Substitutions in an antibody against a phage tail terminator protein

The starting design is an antibody Fv directed at a phage tail terminator protein from Chromobacterium.

Target: MIYSSIDLLFRTIAERLEQRGVGKVGVDVFALHMPEDAVRGVLLRNNFNPSKIDYELPGYREAKVVAVCRGESYPDVYELADQVCRALHLENERLGRLHFNHLRPDTEPNAYPTQASGLYEALVTLSANYVIF

Starting design: VH: QVHLVQSGAEVKKPGASVKVSCKASGYTFDRYYIHWVRQAPGQRLEWMGWIFPPNGRTRYSQKFQDRVTITRDTSASTAYMELSSLRSEDTAVYYCALEFYDEYRRSLDIWGQGTMVTVSS VL: DIVMTQSPDSLAVSLGERATINCKSSQNLFQIIYQENLLAWYQQKPGQPPKLLFYWASTRASGVPDRFSGSGSGTDFTLTISSLQAEDVAVYYCHQSYGASDTFGGGTKVEIK

Predicted starting complex, target first:
């Protein structure tokens, strides 16, 4: 149940990113793992902290998602992270099988160099509150 | 209801460039990827790349990456494929095709009529 | 690039008989985000562009006759024509859209015996 709910959330977020032109799923938008040789992309992963069911809004679920933005320079990474933030900021909206009370970025992204030569990453942490149809 | 109309046949000499157009009608230009696929006489279909018209992002086949440029003109609902440094091996029919991204099929649902490009001395 | 291998290269089938076309990919085509195999089938008649027959391996495109069926998953896929008609003479291609680059199989020419 929790596992299948997070899978549907990842799919919905990935499809939204594609619809808004941020990236193409399987090419530069990924879930769970990003290819080691990817030079640009967005990886969606869970925050590894348990989400709580929102008992003040019965039927809604709460989740934290991390979008790891990778690029070849600081400007590229910040532009990608900005695109992610704008695509994933919504309230009281239905996307596919999910109705979001909210989906929003929690923090401003901070880019950092990766172990891979010439690559940078920034994290966008997202809070989601939604119900499944 | 969506139609793709491509520019007419071209005859080119080796070393020249060719630019093929693909005009879309029937849907808004911002609802799909436009792919380019070629087929040499008697050979298999060969994917060249795609463009996402809303933002102009492209992806190219590694084989063509150094010679192909895919562009679009959103006001004309038209995509273009330019192949440079032509060789006789580039003699082929060049197709454009649509992938509707909001249905997530990852298939080429609508194809243009094809443009024959002949490269000969 | 993901290699797509079709077999046979050609086949001749009597009218009304079954035609079977196989396609094998060098990698698993199951996209976990979509929960679908990203494989399509196309029919191409001489002098015409390809026409989509199936997407997601087994989902029929609009207007495709019931005698066509698509099946398979992972790396092994099959297109079947249960009762060959004269208008089914064509070359058939499989196509993967899982990877960063799309690739097609070599094609299978179907003829009437």
């Amino acid at each position: 149940m929790i596992y299948s709910s997070i899978d549907l959330l990842f799919r919905t977020i990935a499809e939204r990113l594609e619809q808004r032109g941020v990236g193409k799923v399987g090419v530069d938008v990924f879930a769970l793992h990003m290819p080691e040789d990817a030079v640009r992309g967005v990886l969606l992963r869970n925050n590894f902290n348990p989400s709580k069911i929102d008992y003040e809004l019965p039927g809604y679920r709460e989740a934290k998602v991390v979008a790891v933005c990778r690029g070849e320079s600081y400007p590229d990474v910040y532009e990608l992270a900005d695109q992610v933030c704008r695509a994933l900021h919504l309230e009281n909206e239905r996307l596919g099988r999910l109705h979001f009370n909210h989906l929003r970025p929690d923090t401003e992204p901070n880019a950092y160099p990766t172990q891979a030569s010439g690559l940078y990453e920034a994290l966008v942490t997202l809070s989601a509150n939604y119900v499944i149809f | 209801q969506v139609h793709l109309v491509q520019s007419g046949a071209e005859v080119k000499k080796p070393g020249a460039s060719v630019k093929v157009s693909c005009k879309a009608s029937g849907y808004t230009f911002d609802r799909y990827y436009i792919h380019w696929v070629r087929q040499a006489p008697g050979q298999r279909l060969e994917w060249m790349g795609w463009i996402f018209p809303p933002n102009g992002r492209t992806r190219y086949s590694q084989k063509f990456q150094d010679r192909v440029t895919i562009t679009r003109d959103t006001s004309a609902s038209t995509a273009y494929m330019e192949l440079s440094s032509l060789r006789s091996e580039d003699t082929a029919v060049y197709y454009c095709a649509l992938e509707f991204y909001d249905e997530y099929r990852r298939s080429l649902d609508i194809w243009g009529q094809g443009t024959m490009v002949t490269v000969s001395s | 690039d993901i290699v797509m291998t079709q077999s046979p290269d050609s086949l001749a089938v009597s009218l009304g008989e079954r035609a079977t076309i196989n396609c094998k990919s060098s990698q698993n085509l199951f996209q976990i985000i979509y929960q679908e195999n990203l494989l399509a089938w196309y029919q191409q008649k001489p002098g015409q562009p390809p026409k989509l027959l199936f997407y997601w391996a087994s989902t029929r495109a609009s207007g495709v006759p019931d005698r066509f069926s698509g099946s398979g998953s992972g790396t092994d896929f099959t297109l079947t024509i249960s009762s060959l008609q004269a208008e089914d003479v064509a070359v058939y291609y499989c196509h993967q859209s899982y990877g960063a680059s799309d690739t097609f199989g070599g094609g299978t020419k179907v003829e009437i015996k």

All structures and outcomes here are computed, and real binding may differ. H: and L: mark the antibody's heavy and light chains, each numbered sequentially; unprefixed residues are the target's.

The antibody sits over a helix and the following loop. H:Y33, H:R106 and L:Y34 engage E18, H:E99 pairs with K24, and H:R57 and H:R59 pair with D28. L:I33 nestles among R11, A14, V25, F30 and A31. Each mutant is built on and compared with the reference, the best design so far.

L:Y98, in CDR-L3, grazes G26. Is predicted binding weaker or stronger with L:Y98->V?

Result: Weaker. Valine also grazes G26, but L:Y34 trades hydrogen bonds to E18 and the R11 backbone for one to the V25 backbone. The lost ring may have supported neighbouring loops.

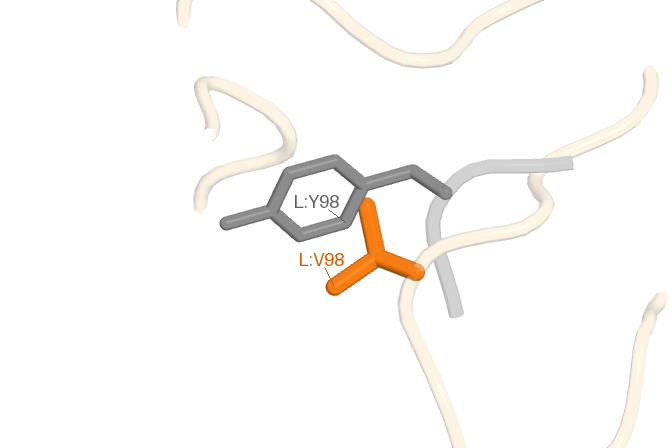
L:Y98->V, with no target residue close enough to draw; close-ups show old side chains gray, new ones orange and target residues blue. Dashes in these pictures mark polar contacts in a single prediction; some don't hold up in repeat predictions, and the text doesn't count them.

H:Y33 and L:Y34 hydrogen-bond to E18, and H:N55 to the G21 backbone. How do H:Y33->R, H:N55->L and L:Y34->W affect the modelled bound state?

Result: It is greatly destabilised. No reliable pose emerges, so new contacts cannot be read. Altering several hydrogen-bonding side chains together may be too disruptive.

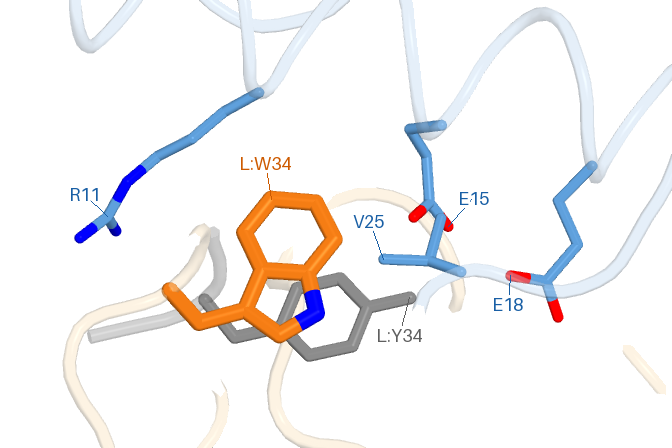
L:Y34->W beside R11, E15, E18 and V25.

H:R105 and H:L108 in CDR-H3 and L:Q35 in CDR-L1 make no lasting target contact. Do H:R105->Q, H:L108->I and L:Q35->K reduce predicted affinity?

Result: No, they raise it, and this becomes the reference. L:K35 packs against M1, Y3 and D7 and forms a salt bridge with D7. That charge pairing is a plausible cause, though the heavy substitutions, still out of contact, may contribute.

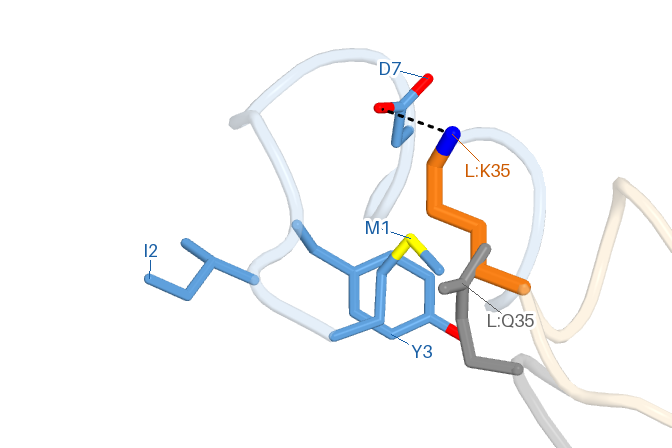
L:Q35->K beside M1, I2, Y3 and D7.

H:F52, in CDR-H2, lies against G21. Is H:F52->S a predicted upgrade?

Result: No, a downgrade. Serine scarcely reaches G21. Glycine leaves its backbone exposed, and a broad ring probably covers it better.

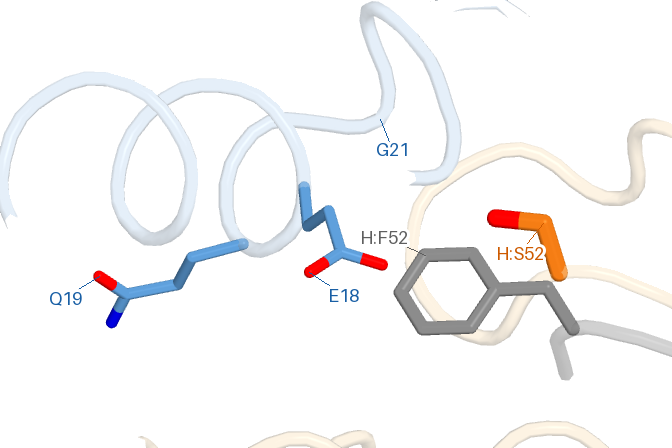
H:F52->S beside E18, Q19 and G21.

Besides H:F52 on G21, L:I32 rests on the target's L32, while L:D102 has no stable contact. With H:F52->Y, L:I32->P and L:D102->Q, is modelled binding tighter or looser?

Result: Looser. Tyrosine keeps G21 and hydrogen-bonds to the Q19 backbone, proline keeps its contact, and glutamine brushes K24. These contacts do not explain the loss.

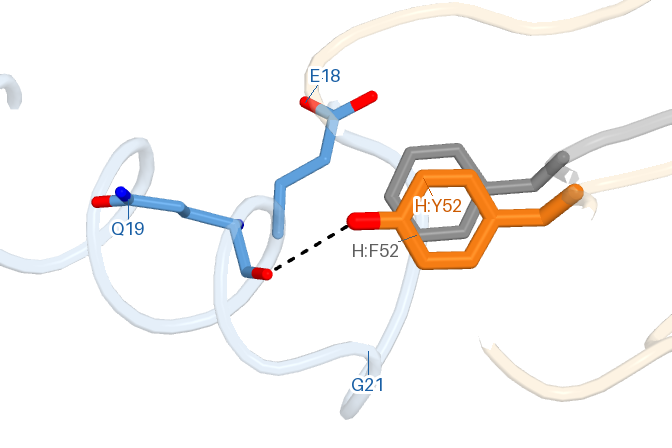
H:F52->Y beside E18, Q19 and G21.

H:N55 hydrogen-bonds to the G21 backbone. Which way, if any, does H:N55->D move predicted binding?

Result: Downward. The bond disappears. Aspartate matches asparagine in size but lacks its donor group, suggesting that the amide serves a backbone carbonyl.

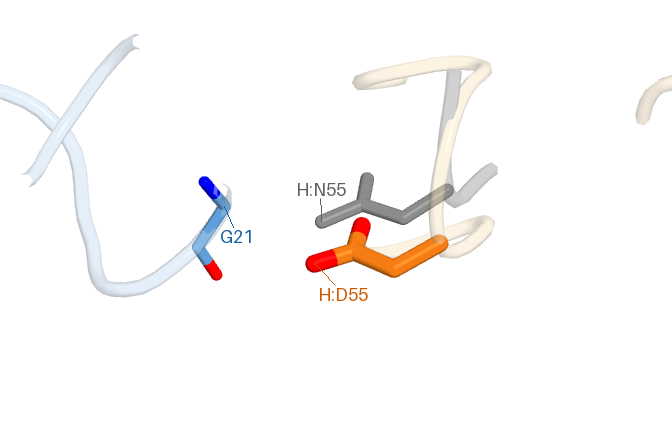
H:N55->D beside G21.

H:R31 skims Q19, H:F52 covers G21 and L:A100 skims V27. Is the mutant with H:R31->K, H:F52->V and L:A100->Y predicted to be weaker or stronger?

Result: Much weaker. Each position keeps its neighbour, but the pose shifts, and H:Y33 loses its E18 hydrogen bond and K24 packing. Shrinking one side chain while enlarging another may unseat the antibody.

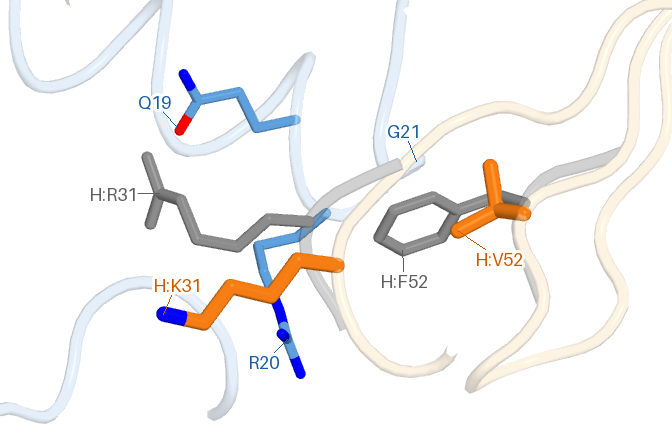
H:F52->V and H:R31->K near Q19, R20 and G21, with the old binder laid onto the new pose.

H:P54, in CDR-H2, has no persistent target contact. What does H:P54->L do to the computed bound state?

Result: It stabilises it, giving a new reference. Leucine packs on R20, probably along the nonpolar part of the arginine, and H:E103 gains R97. The improvement comes even though H:Y33 lets go of E18.

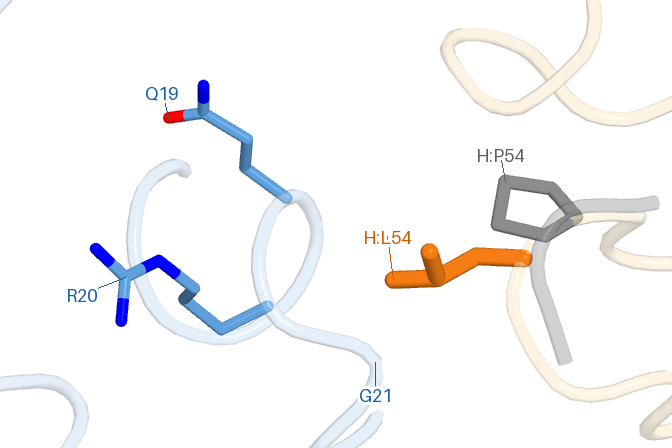
H:P54->L beside Q19, R20 and G21.

L:F30, in CDR-L1, does not consistently touch the target. Does L:F30->Y reduce predicted affinity?

Result: No, it stays about the same, and the reference stands. Tyrosine is also out of contact, so its hydroxyl apparently adds little.

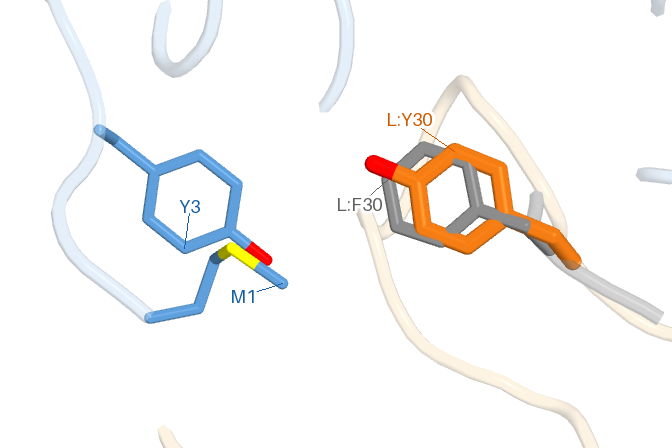
L:F30->Y with M1 and Y3.

H:R57 pairs with D28 near the like-charged R40; L:G99 grazes G26, and L:A100 grazes G26 and V27. Are H:R57->K, L:G99->E and L:A100->D a predicted upgrade?

Result: No, a large downgrade. Lysine keeps the D28 bridge and aspartate packs on V27, but K24 loses both H:W50 and its salt bridge to H:E99. The new acids may disturb the arrangement around K24, which L:E99 now brushes.

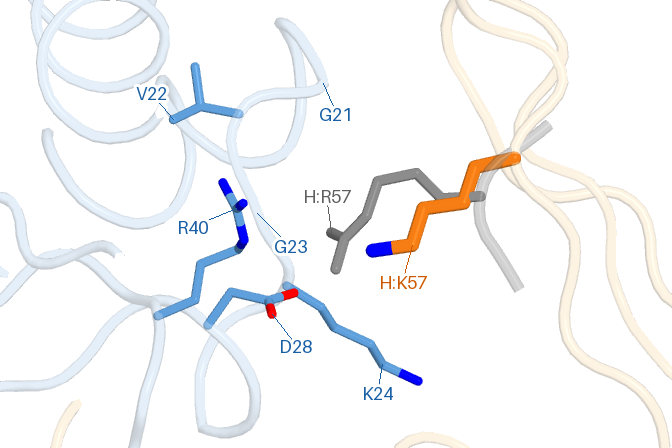
H:R57->K with G21, V22, G23, K24, D28 and R40.

H:Y33 packs on K24 and H:F52 on G21, while H:Y101 lightly touches E15, E18 and Q19. Do H:Y33->D, H:F52->Q and H:Y101->L tighten or loosen modelled binding?

Result: They loosen it. Aspartate forms a salt bridge with K24, but glutamine leaves G21 and leucine only skims E18. The added charge pair seemingly cannot repay the lost aromatic packing.

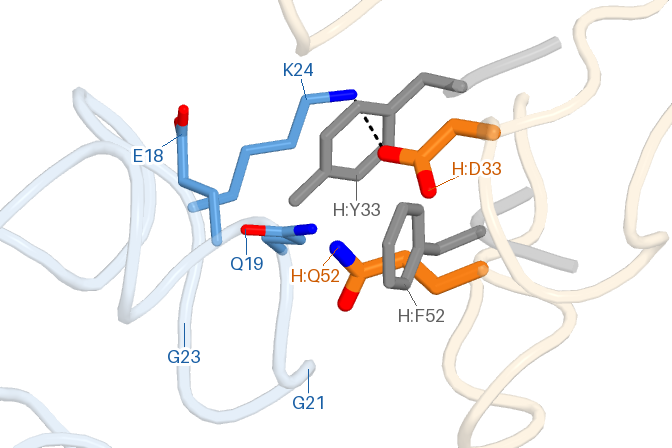
H:F52->Q and H:Y33->D beside E18, Q19, G21, G23 and K24.

H:Y33 lies against K24, and L:K35 packs on Y3 and pairs with D7. Where do H:Y33->V and L:K35->Q take predicted binding?

Result: Sharply downward. Neither replacement holds the target. Valine is probably too short and glutamine lacks the charge, though their shares cannot be separated.

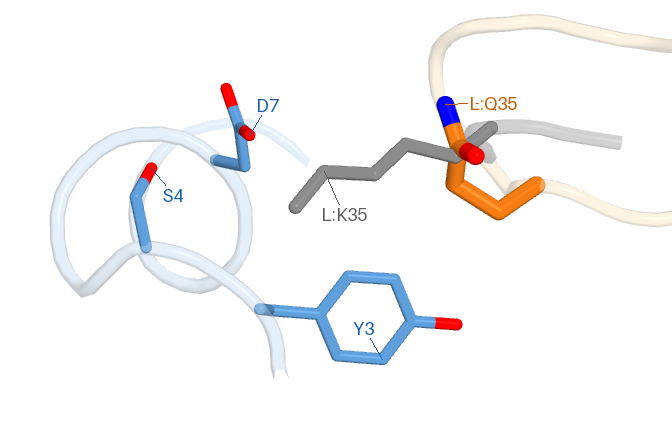
L:K35->Q beside Y3, S4 and D7.

L:I33 sits among R11, A14, V25, F30 and A31. Is predicted binding weaker or stronger with L:I33->L?

Result: Neither, so isoleucine stays. Leucine keeps A14, V25 and A31, exchanging R11 and F30 for F10. This largely hydrophobic patch seems to accept either shape.

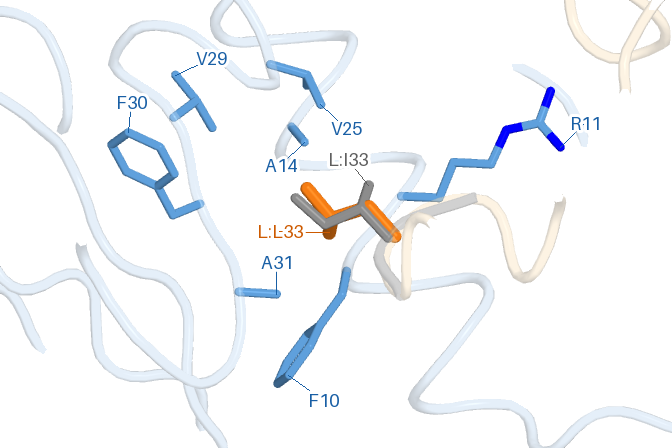
L:I33->L among F10, R11, A14, V25, V29, F30 and A31.

H:N55 bonds to the G21 backbone, H:Y101 skims the helix and L:Q31 packs on V25. How do H:N55->E, H:Y101->N and L:Q31->R affect the modelled bound state?

Result: It is strongly destabilised. The pose shifts: glutamate pairs with R86 but approaches E79, asparagine bonds with Q19, and arginine rests on G26. These contacts apparently fail to replace those lost, including H:L54 on R20.

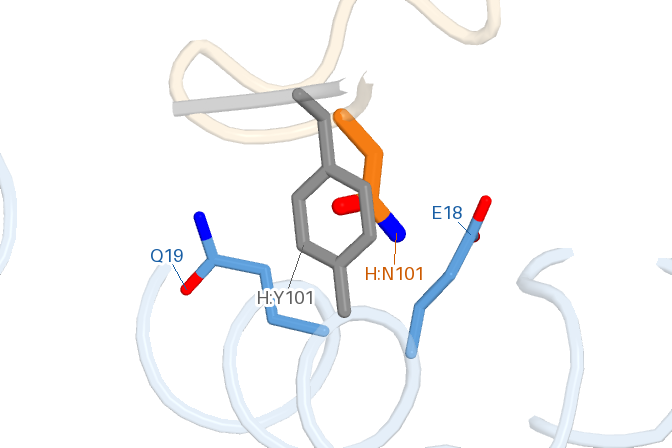
H:Y101->N near E18 and Q19, with the old binder laid onto the new pose.

H:L54 rests on R20, H:N55 bonds to G21 and L:K35 pairs with D7. Do H:L54->P, H:N55->R and L:K35->Q reduce predicted affinity?

Result: Yes, greatly. Proline and glutamine lose contact, while arginine bonds to the R20 backbone but nears the positive R86. Undoing two earlier substitutions probably accounts for much of the loss, and repulsion may add to it.

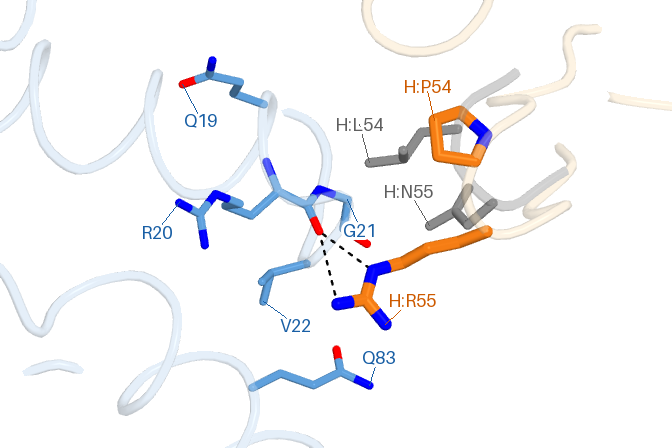
H:N55->R and H:L54->P with Q19, R20, G21, V22 and Q83.

In CDR-L1, L:I32 packs on the target's A31 and L32, while L:M38's predecessor L:L38 has no lasting contact. Are L:I32->D and L:L38->M a predicted upgrade?

Result: Yes, and the mutant becomes the reference. Aspartate keeps only the target's L32, methionine stays out of contact, and H:Y33 regains packing on E18. The contacts offer no clear explanation, and neither substitution is tested alone.

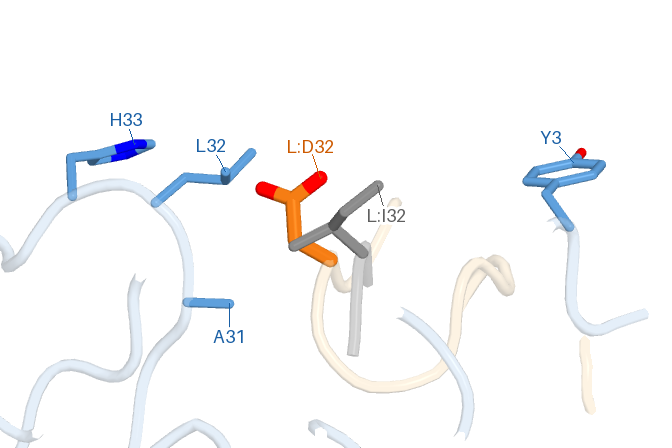
L:I32->D beside the target's Y3, A31, L32 and H33.

This last mutant is the best overall, with a confidently modelled interface and far better predicted binding than the start. It carries H:P54->L, H:R105->Q, H:L108->I, L:I32->D, L:Q35->K and L:L38->M.

Final design: VH: QVHLVQSGAEVKKPGASVKVSCKASGYTFDRYYIHWVRQAPGQRLEWMGWIFPLNGRTRYSQKFQDRVTITRDTSASTAYMELSSLRSEDTAVYYCALEFYDEYQRSIDIWGQGTMVTVSS VL: DIVMTQSPDSLAVSLGERATINCKSSQNLFQDIYKENMLAWYQQKPGQPPKLLFYWASTRASGVPDRFSGSGSGTDFTLTISSLQAEDVAVYYCHQSYGASDTFGGGTKVEIK

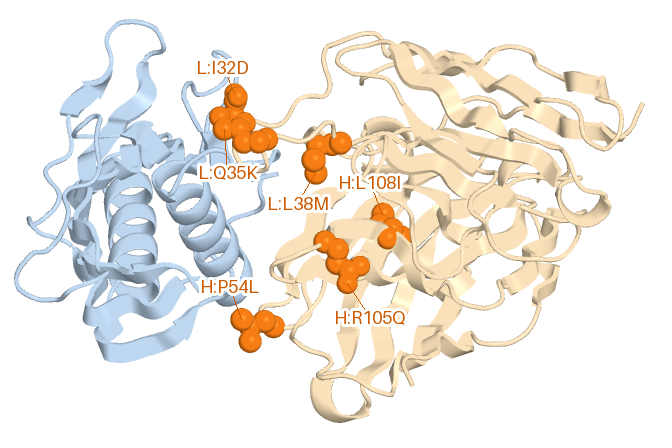
The final complex, with the target pale blue, the binder pale orange and side chains that differ from the start as orange spheres.

For this target, the predictions favor a CDR-H2 fitted to R20 and G21: leucine at H:54, phenylalanine at H:52 and asparagine's amide at H:55, each supported by a single substitution. They favor isoleucine or leucine at L:33 for the patch around A14 and V25. Lysine at L:35, beside Y3 and D7, also looks useful, though it is only changed alongside other positions.

The best design keeps aromatics at H:33 and H:50 against K24, tyrosine at L:34 against the helix, and complementary charges: H:E99 for K24, H:R106 for E18 and H:R57 for D28. The predictions argue against serine at H:52, aspartate at H:55 and valine at L:98. On less direct evidence, they also discourage adding acids at L:99 and L:100 or giving up aromatic packing for a new salt bridge.